# Tuning an antibody against a Helicobacter GP-PDE domain-containing protein

The target was a GP-PDE domain-containing protein from Helicobacter: MLILGHPLIPSPRFIFIKNTDDIHSSTNNDIVYFEAHPKNLELAKYCFENSVNFSVVFLLHKTETDIFFLFNAFKPHYYIFKDIKQAITAQSHATNYLLDSKILFSMDLNDTELWEICAKNQIDGVISKDLILLK

The starting antibody Fv, numbered sequentially along each chain (H: for heavy, L: for light, no prefix for the target), was: VH: EVQLQQSGAELVKPGASVKLSCTASGFTITDNYMHWVKQRPEQGLEWIGRIDPEDGNTKYDPKFQGKATITADTSSNSAYLQLSSLTSEDTAVYYCSRSNRLWTLDYWGQGTLVTVSA VL: DIQMTQSPSSLSASLGGKVTITCKASQDIYNNLAWYQHKPGKGPRLLIHYASTLQPGIPSRFSGSGSGRDYSFSISNLEPEDIATYYCLQDYLAYTFGGGTKLEIK

The two are predicted to dock like this:
């Protein structure tokens, strides 16, 4: 299971962006990110077409399966979830459809109960909530 | 100068196992997915599966579940395909390949012929 | 579970001519389609990715087009070195090759 944001483990830098103008500050080792929302599909397309490493964050809102598959057209590096049930459902899709994108659950890395749930459900990884500034 | 060098041809008996190797040069396998593809005589290409060498995660086409095992060794910059319980249906050329950020199989090995014969 | 239907399975053409090969996906693949050349004794060679983008070092007489479920690949000014089997690949959901097209030059 991947672990991002552990103080003893190197991780990529995650950079929040709102539009393509924000990308100019990223490097090859950076991952840009934004909310998994239909308004950002053109931003995801731009990132994919320009070889910009990006991820999308599903907030604690109701999230429809269609939005997940719409973003899959552009091959995000990570799908990051704030809700454990949504992360488990997305992992099931990634397994069933053999997707290369990784499913991450954003959590407090000290929460041993959530850690066990992620491990039991074979979630690809966890990421410290402190790396992802979106609420 | 990206290259994928595969191990030599194998002649094996039904019921045996075989392990094929694919060694990368000009790139580091941990920055990529490593894939295996099968081609039976006079037939098309079939995707077997791939590994992420960074975390060891594997995914397989359902047709190859239980038949194929993909591994990687980051210290030797190599990926491996193990085929178990060999039958005549496993007689094929096996290719390794990589995918990059665009998820494209952009470089391929030369292929390894496996012949399963009594 | 995406199926790829590649046509024709074989074709024969004259030197200097033009051929067109098609692939149809069972669902939209959003241009996540590549074209490969495969010669006996060698690994496949990536010619085109993202439906229409030519790989570096590939001659411009190779081209790709299409969208949605329907994709085309063309070779113009055919040369003897173009004798090969050609495959499409979708990588939107998993990896699925088309059945291949064997090109002969008479």

All structures and binding effects described here were inferred by computation, not observed in an experiment.

## Trial 1: L:L93→Y

The change L:L93→Y, in CDR-L3, underperformed the starting design in silico. The leucine had rested against the target's Y97. Tyrosine offered an aromatic partner for that ring, but it is also longer and more rigid, and may have fitted less easily. The variant had no reliably predicted binding arrangement, so the cause remained uncertain. The leucine stayed.

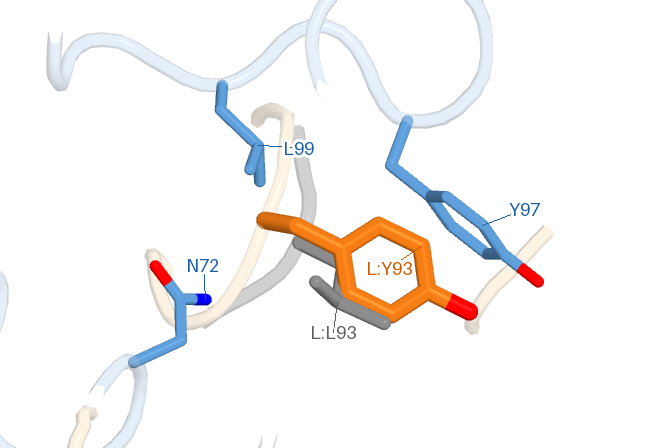
L:L93→Y beside target N72, Y97 and L99, with the old side chain in gray, the new one in orange and the target's residues in blue. Dashes in these pictures mark polar contacts in a single prediction; the discussion ignores those that don't recur across predictions.

## Trial 2: H:Y33→E

With H:Y33→E in CDR-H1, the design underperformed the start by a wide margin in silico. The tyrosine had lain against the target's D100 and hydrogen-bonded to its backbone. Glutamate removed the ring and would have put a negative charge beside an acidic residue. Repulsion was a plausible explanation, although the new complex was too uncertain to show it. The change was dropped.

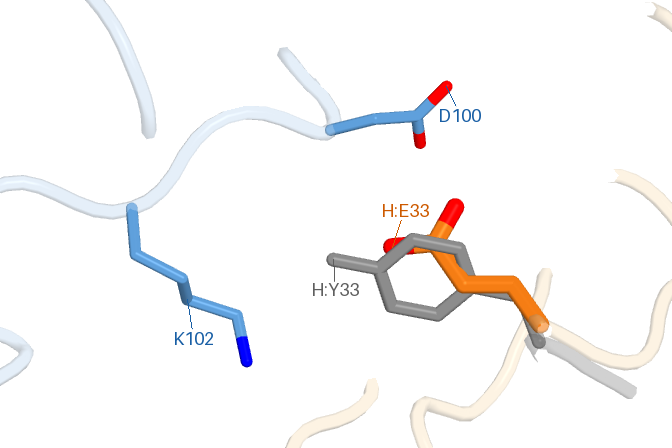
H:Y33→E with the target's D100 and K102.

## Trial 3: H:W103→G/L:Y92→L

The pair H:W103→G/L:Y92→L greatly underperformed the starting design in silico and was discarded. In CDR-L3, L:Y92 had nestled against N72 and A73 on a target helix, hydrogen-bonding to the backbone of F69 and, through its own backbone, to N72. Leucine has neither tyrosine's flat ring nor its hydroxyl.

H:W103 had no consistent target contact at this stage, though glycine could have loosened its loop, CDR-H3. The variant could not be placed reliably on the target, and neither change could be blamed alone.

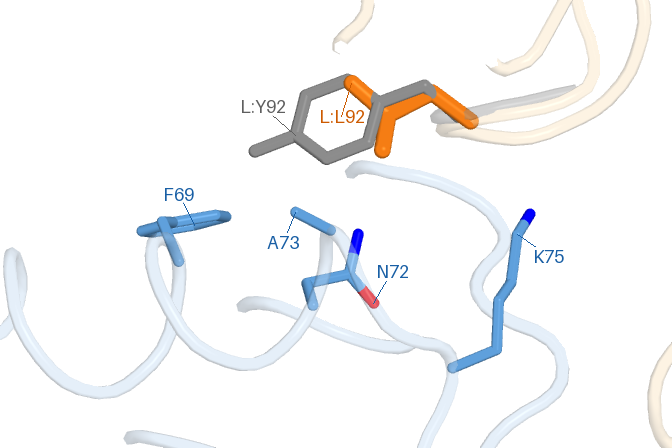
L:Y92→L, overlaid on the earlier design's pose, with target F69, N72, A73 and K75.

## Trial 4: H:K59→W/L:Y92→F

In silico, H:K59→W/L:Y92→F heavily underperformed the start, which remained the running best. H:K59, in CDR-H2, had stretched along the target's L98 and hydrogen-bonded to the backbone of target A94 and L99. Lysine suits such a site because its hydrocarbon stem can cover a leucine while its amine reaches carbonyl oxygens.

Tryptophan could hardly copy that geometry, and phenylalanine at L:92 kept the ring but gave up the hydroxyl. Either loss might have mattered, but no dependable complex emerged to separate them.

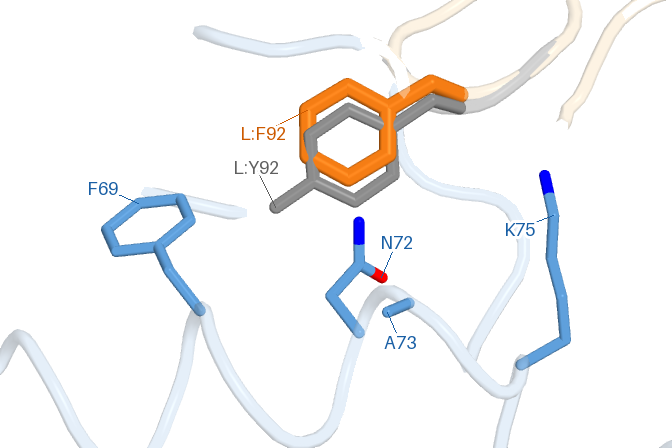
L:Y92→F, superimposed on the earlier design's pose, near target F69, N72, A73 and K75.

## Trial 5: L:Y30→F/L:L93→I/L:Y95→F

The combination L:Y30→F/L:L93→I/L:Y95→F underperformed the running best severely in silico. L:Y30 in CDR-L1 had touched the target's A73, while in CDR-L3, L:L93 had met Y97 and L:Y95 had hydrogen-bonded to D100.

Removing the L:Y95 hydroxyl would have deprived that aspartate of a polar partner, making it a reasonable suspect. However, the binding arrangement was unresolved, and the other changes could also have contributed. None was kept.

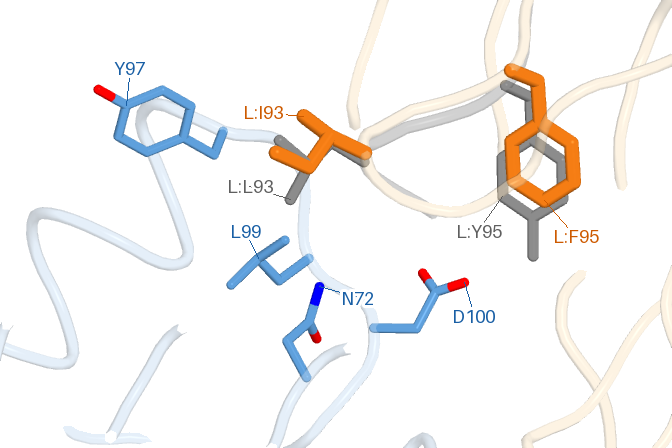
L:L93→I/L:Y95→F with target N72, Y97, L99 and D100.

## Trial 6: L:D91→N

L:D91→N, in CDR-L3, outperformed the starting design by a wide margin in silico and became the running best. The residue's own contact was unchanged: both aspartate and asparagine hydrogen-bonded to the target's K75 through their backbone.

The gains appeared nearby. H:W103 now hydrogen-bonded to the backbone of K75, and the backbone of L:Y92 also bonded to that lysine. Swapping a carboxylate for a neutral amide of similar size may have eased the cost of burying a charge and let the neighbouring loops settle against the target.

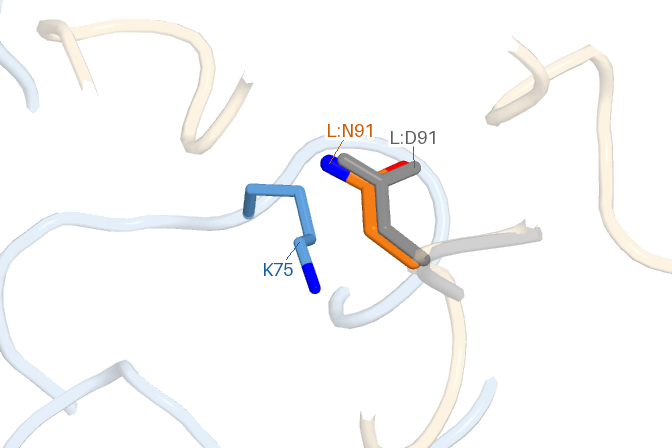
L:D91→N next to the target's K75.

## Trial 7: H:D55→E

The CDR-H2 change H:D55→E underperformed the new running best in silico. Both aspartate and glutamate leaned against the target's L2 and formed a salt bridge with K102, so the contacts did not explain the difference. The longer, more flexible side chain may simply have been costlier to hold in place. Aspartate was retained.

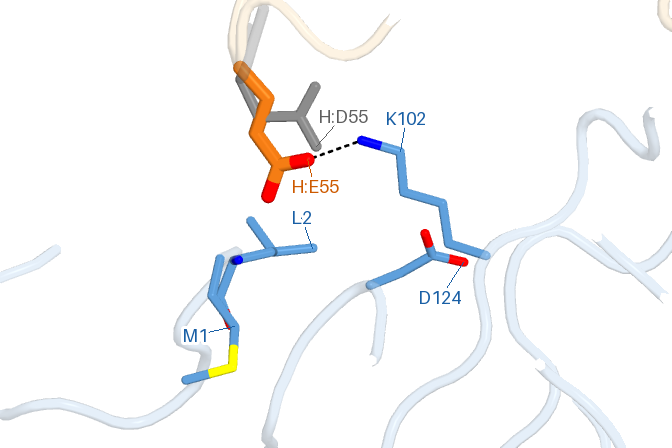
H:D55→E among target M1, L2, K102 and D124.

## Trial 8: H:K59→I

Carrying H:K59→I, the antibody greatly underperformed the running best in silico and had no trustworthy placement on the target. Isoleucine could in principle cover L98, but its side chain cannot hydrogen-bond to the backbone of target A94 and L99. Unlike trial 4, this trial isolated the position, suggesting that the lysine's reach and charged tip mattered. The lysine stayed.

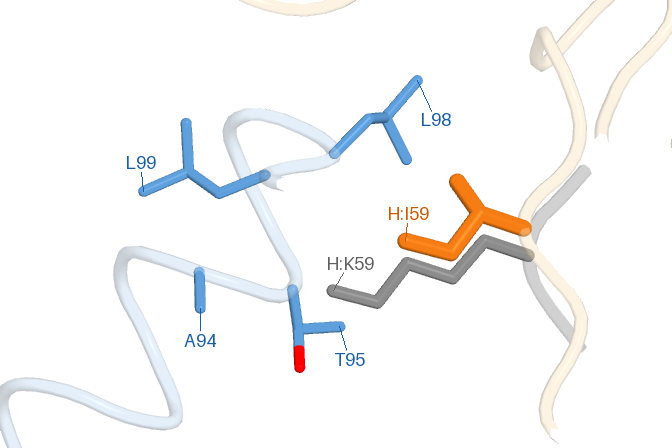
H:K59→I with target A94, T95, L98 and L99.

## Trial 9: L:A94→F

L:A94→F, in CDR-L3, underperformed the running best by a large margin in silico and was set aside. The alanine had sat against the target's L98 while making a backbone-to-backbone hydrogen bond with Y97. Such a bond requires the main chains to approach closely, probably leaving too little room for a phenyl ring. The predicted complex was too uncertain to confirm a clash.

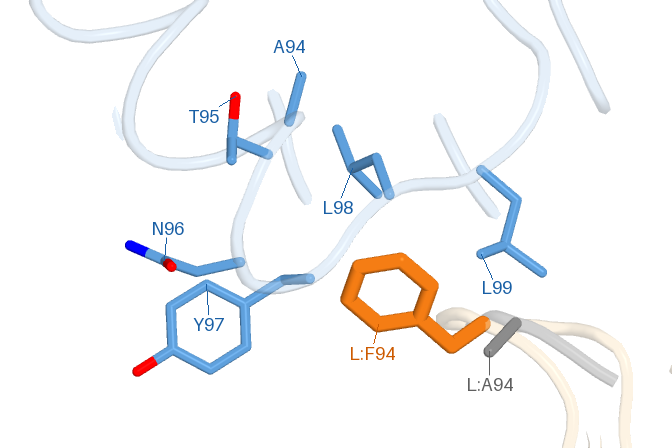
L:A94→F alongside the target stretch from A94 to L99.

## Trial 10: H:Y33→H/H:E54→R

Together, H:Y33→H/H:E54→R outperformed the running best in silico, and both were carried forward. Histidine preserved the ring contact with D100 but lost the hydrogen bond to its backbone. In CDR-H2, H:E54 had made no lasting contact, whereas arginine reached the target's L2 and hydrogen-bonded to Y78.

There were apparent costs: H:R50 now lay near the similarly charged K102, and the backbone bond from L:Y92 to K75 disappeared. The new arginine contacts may have outweighed these, but neither change was tested alone.

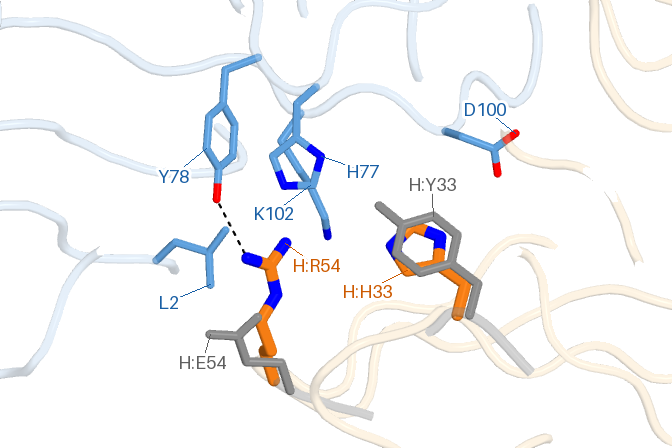
H:Y33→H/H:E54→R with target L2, H77, Y78, D100 and K102.

## Trial 11: L:Y92→V/L:A94→I

In silico, L:Y92→V/L:A94→I underperformed the running best heavily, with no convincing bound arrangement. Valine was probably too short to replace the tyrosine against N72 and A73, and had no hydroxyl to offer the backbone of F69. Isoleucine added bulk where alanine had closely approached Y97 and L98. Both readings fitted earlier trials, though their shares could not be separated. Neither change was kept.

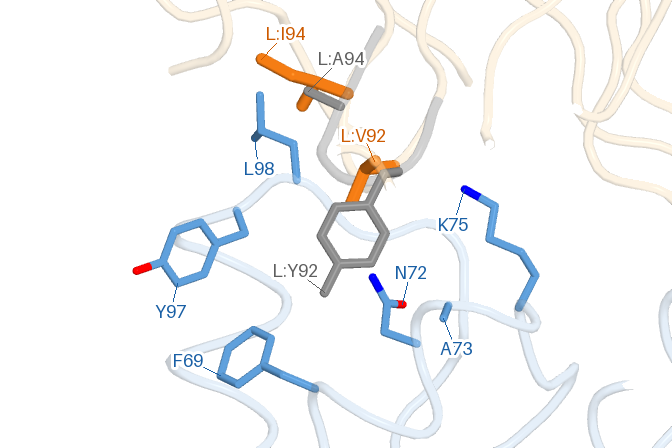
L:Y92→V/L:A94→I, laid over the earlier design's pose, with target F69, N72, A73, K75, Y97 and L98.

## Trial 12: H:N57→S/L:N32→L/L:Y95→R

The set H:N57→S/L:N32→L/L:Y95→R outperformed the running best in silico and replaced it. In CDR-H2, H:N57 had only grazed K102, while the smaller serine hydrogen-bonded to it. In CDR-L1, L:N32 had bonded to the backbone of A73 and touched K75. Leucine gave up that bond and settled against F48, A73 and K75, a patch offering plenty of nonpolar surface.

At L:95, arginine turned the hydrogen bond with D100 into a salt bridge. Meanwhile, D100 lost its salt bridge with H:R50 and its contact with H:H33, and H:R54 came close to the positive K102. The light chain thus seemed to take over pairing with D100, although the gain could be credited only to the whole set.

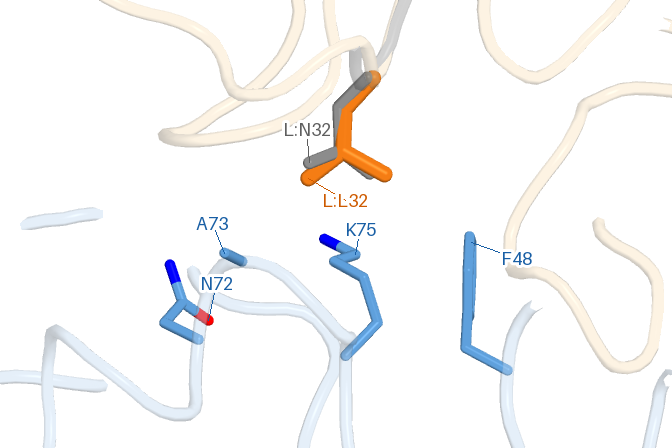
L:N32→L with target F48, N72, A73 and K75.

## Trial 13: H:W103→G/L:R95→Y

With H:W103→G/L:R95→Y, the design underperformed the running best in silico. By now the tryptophan lay against K75, H77 and D100 and hydrogen-bonded to the backbone of K75, whereas glycine merely brushed D100. Restoring tyrosine at L:95 traded the salt bridge for a hydrogen bond.

Elsewhere, the framework residue H:W47 gained contact with L98, but H:R54 lost hold of L2 and Y78. Reduced packing and weaker charge pairing were both plausible causes, and the pair was dropped.

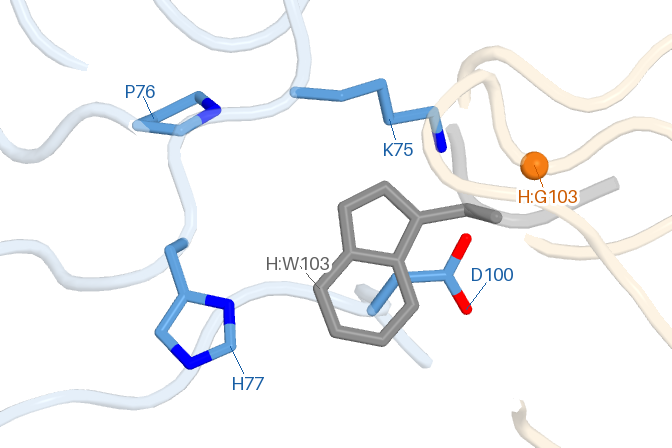
H:W103→G near target K75, P76, H77 and D100.

## Trial 14: H:R54→Y/H:K59→F/L:L32→R

H:R54→Y/H:K59→F/L:L32→R greatly underperformed the running best in silico and was not kept. The antibody was predicted to sit differently on the target. Tyrosine at H:54 found no stable partner in place of L2 and Y78. Phenylalanine at H:59 lay against E49, with the lysine's contacts to target A94, L98 and L99 gone.

Arginine at L:32 left the F48, A73 and K75 patch, instead hydrogen-bonding to T20 and Y46 and forming a salt bridge with D21. These new contacts apparently did not compensate for disrupting the original site.

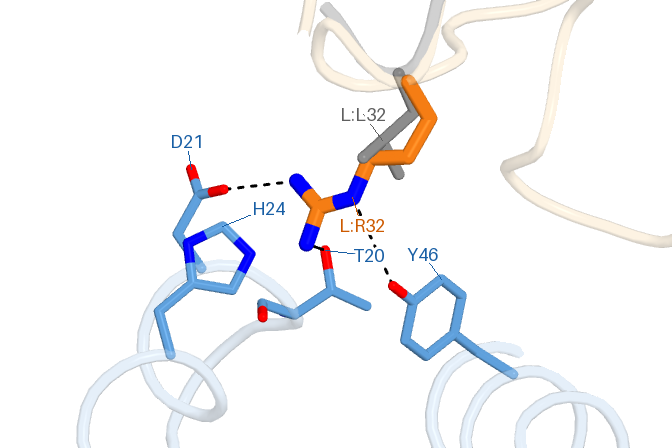
L:L32→R, with the old binder overlaid on the new pose, beside target T20, D21, H24 and Y46.

## The final design

The overall best came from trial 12 and far outperformed the start in silico. It carried H:Y33→H/H:E54→R/H:N57→S/L:N32→L/L:D91→N/L:Y95→R, and its interface was predicted with confidence.

Its sequence was: VH: EVQLQQSGAELVKPGASVKLSCTASGFTITDNHMHWVKQRPEQGLEWIGRIDPRDGSTKYDPKFQGKATITADTSSNSAYLQLSSLTSEDTAVYYCSRSNRLWTLDYWGQGTLVTVSA VL: DIQMTQSPSSLSASLGGKVTITCKASQDIYNLLAWYQHKPGKGPRLLIHYASTLQPGIPSRFSGSGSGRDYSFSISNLEPEDIATYYCLQNYLARTFGGGTKLEIK

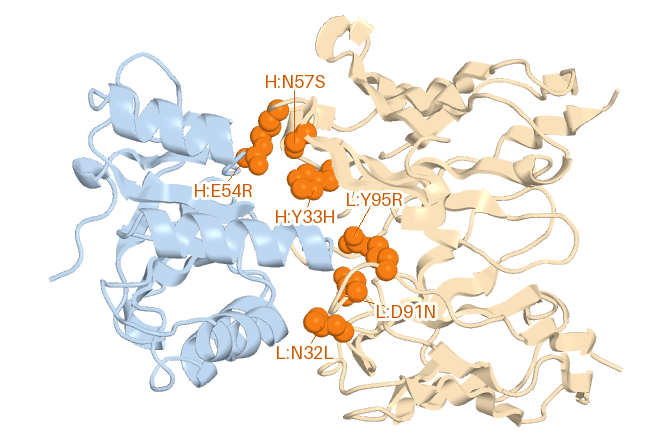
The whole final complex, with the target in pale blue, the binder in pale orange and side chains that differ from the start as orange spheres.

## What this target wanted from a binder

The predictions favored a closely fitted CDR-L3: neutral asparagine at L:91 by K75, tyrosine at L:92 against the F69 to A73 helix, leucine at L:93 on Y97, and a small alanine at L:94. At L:95 they favored a hydrogen-bond donor for D100, with arginine in the best combination.

On the heavy chain, they favored lysine at H:59 to reach the target's backbone, aspartates at H:52 and H:55 to pair with K102, and, as parts of combined changes, serine at H:57 and arginine at H:54. Nonpolar and aromatic side chains completed the modelled interface, with H:W103 over K75 and H77, L:Y30 on A73, and L:L32, L:Y50 and H:L102 around F48.

The predictions disfavored acids at H:33 and L:91, a longer acid at H:55, hydrophobic replacements for H:K59, and added bulk at L:93 or L:94. Every variant that replaced L:Y92 or H:W103 also underperformed in silico, though always alongside another change.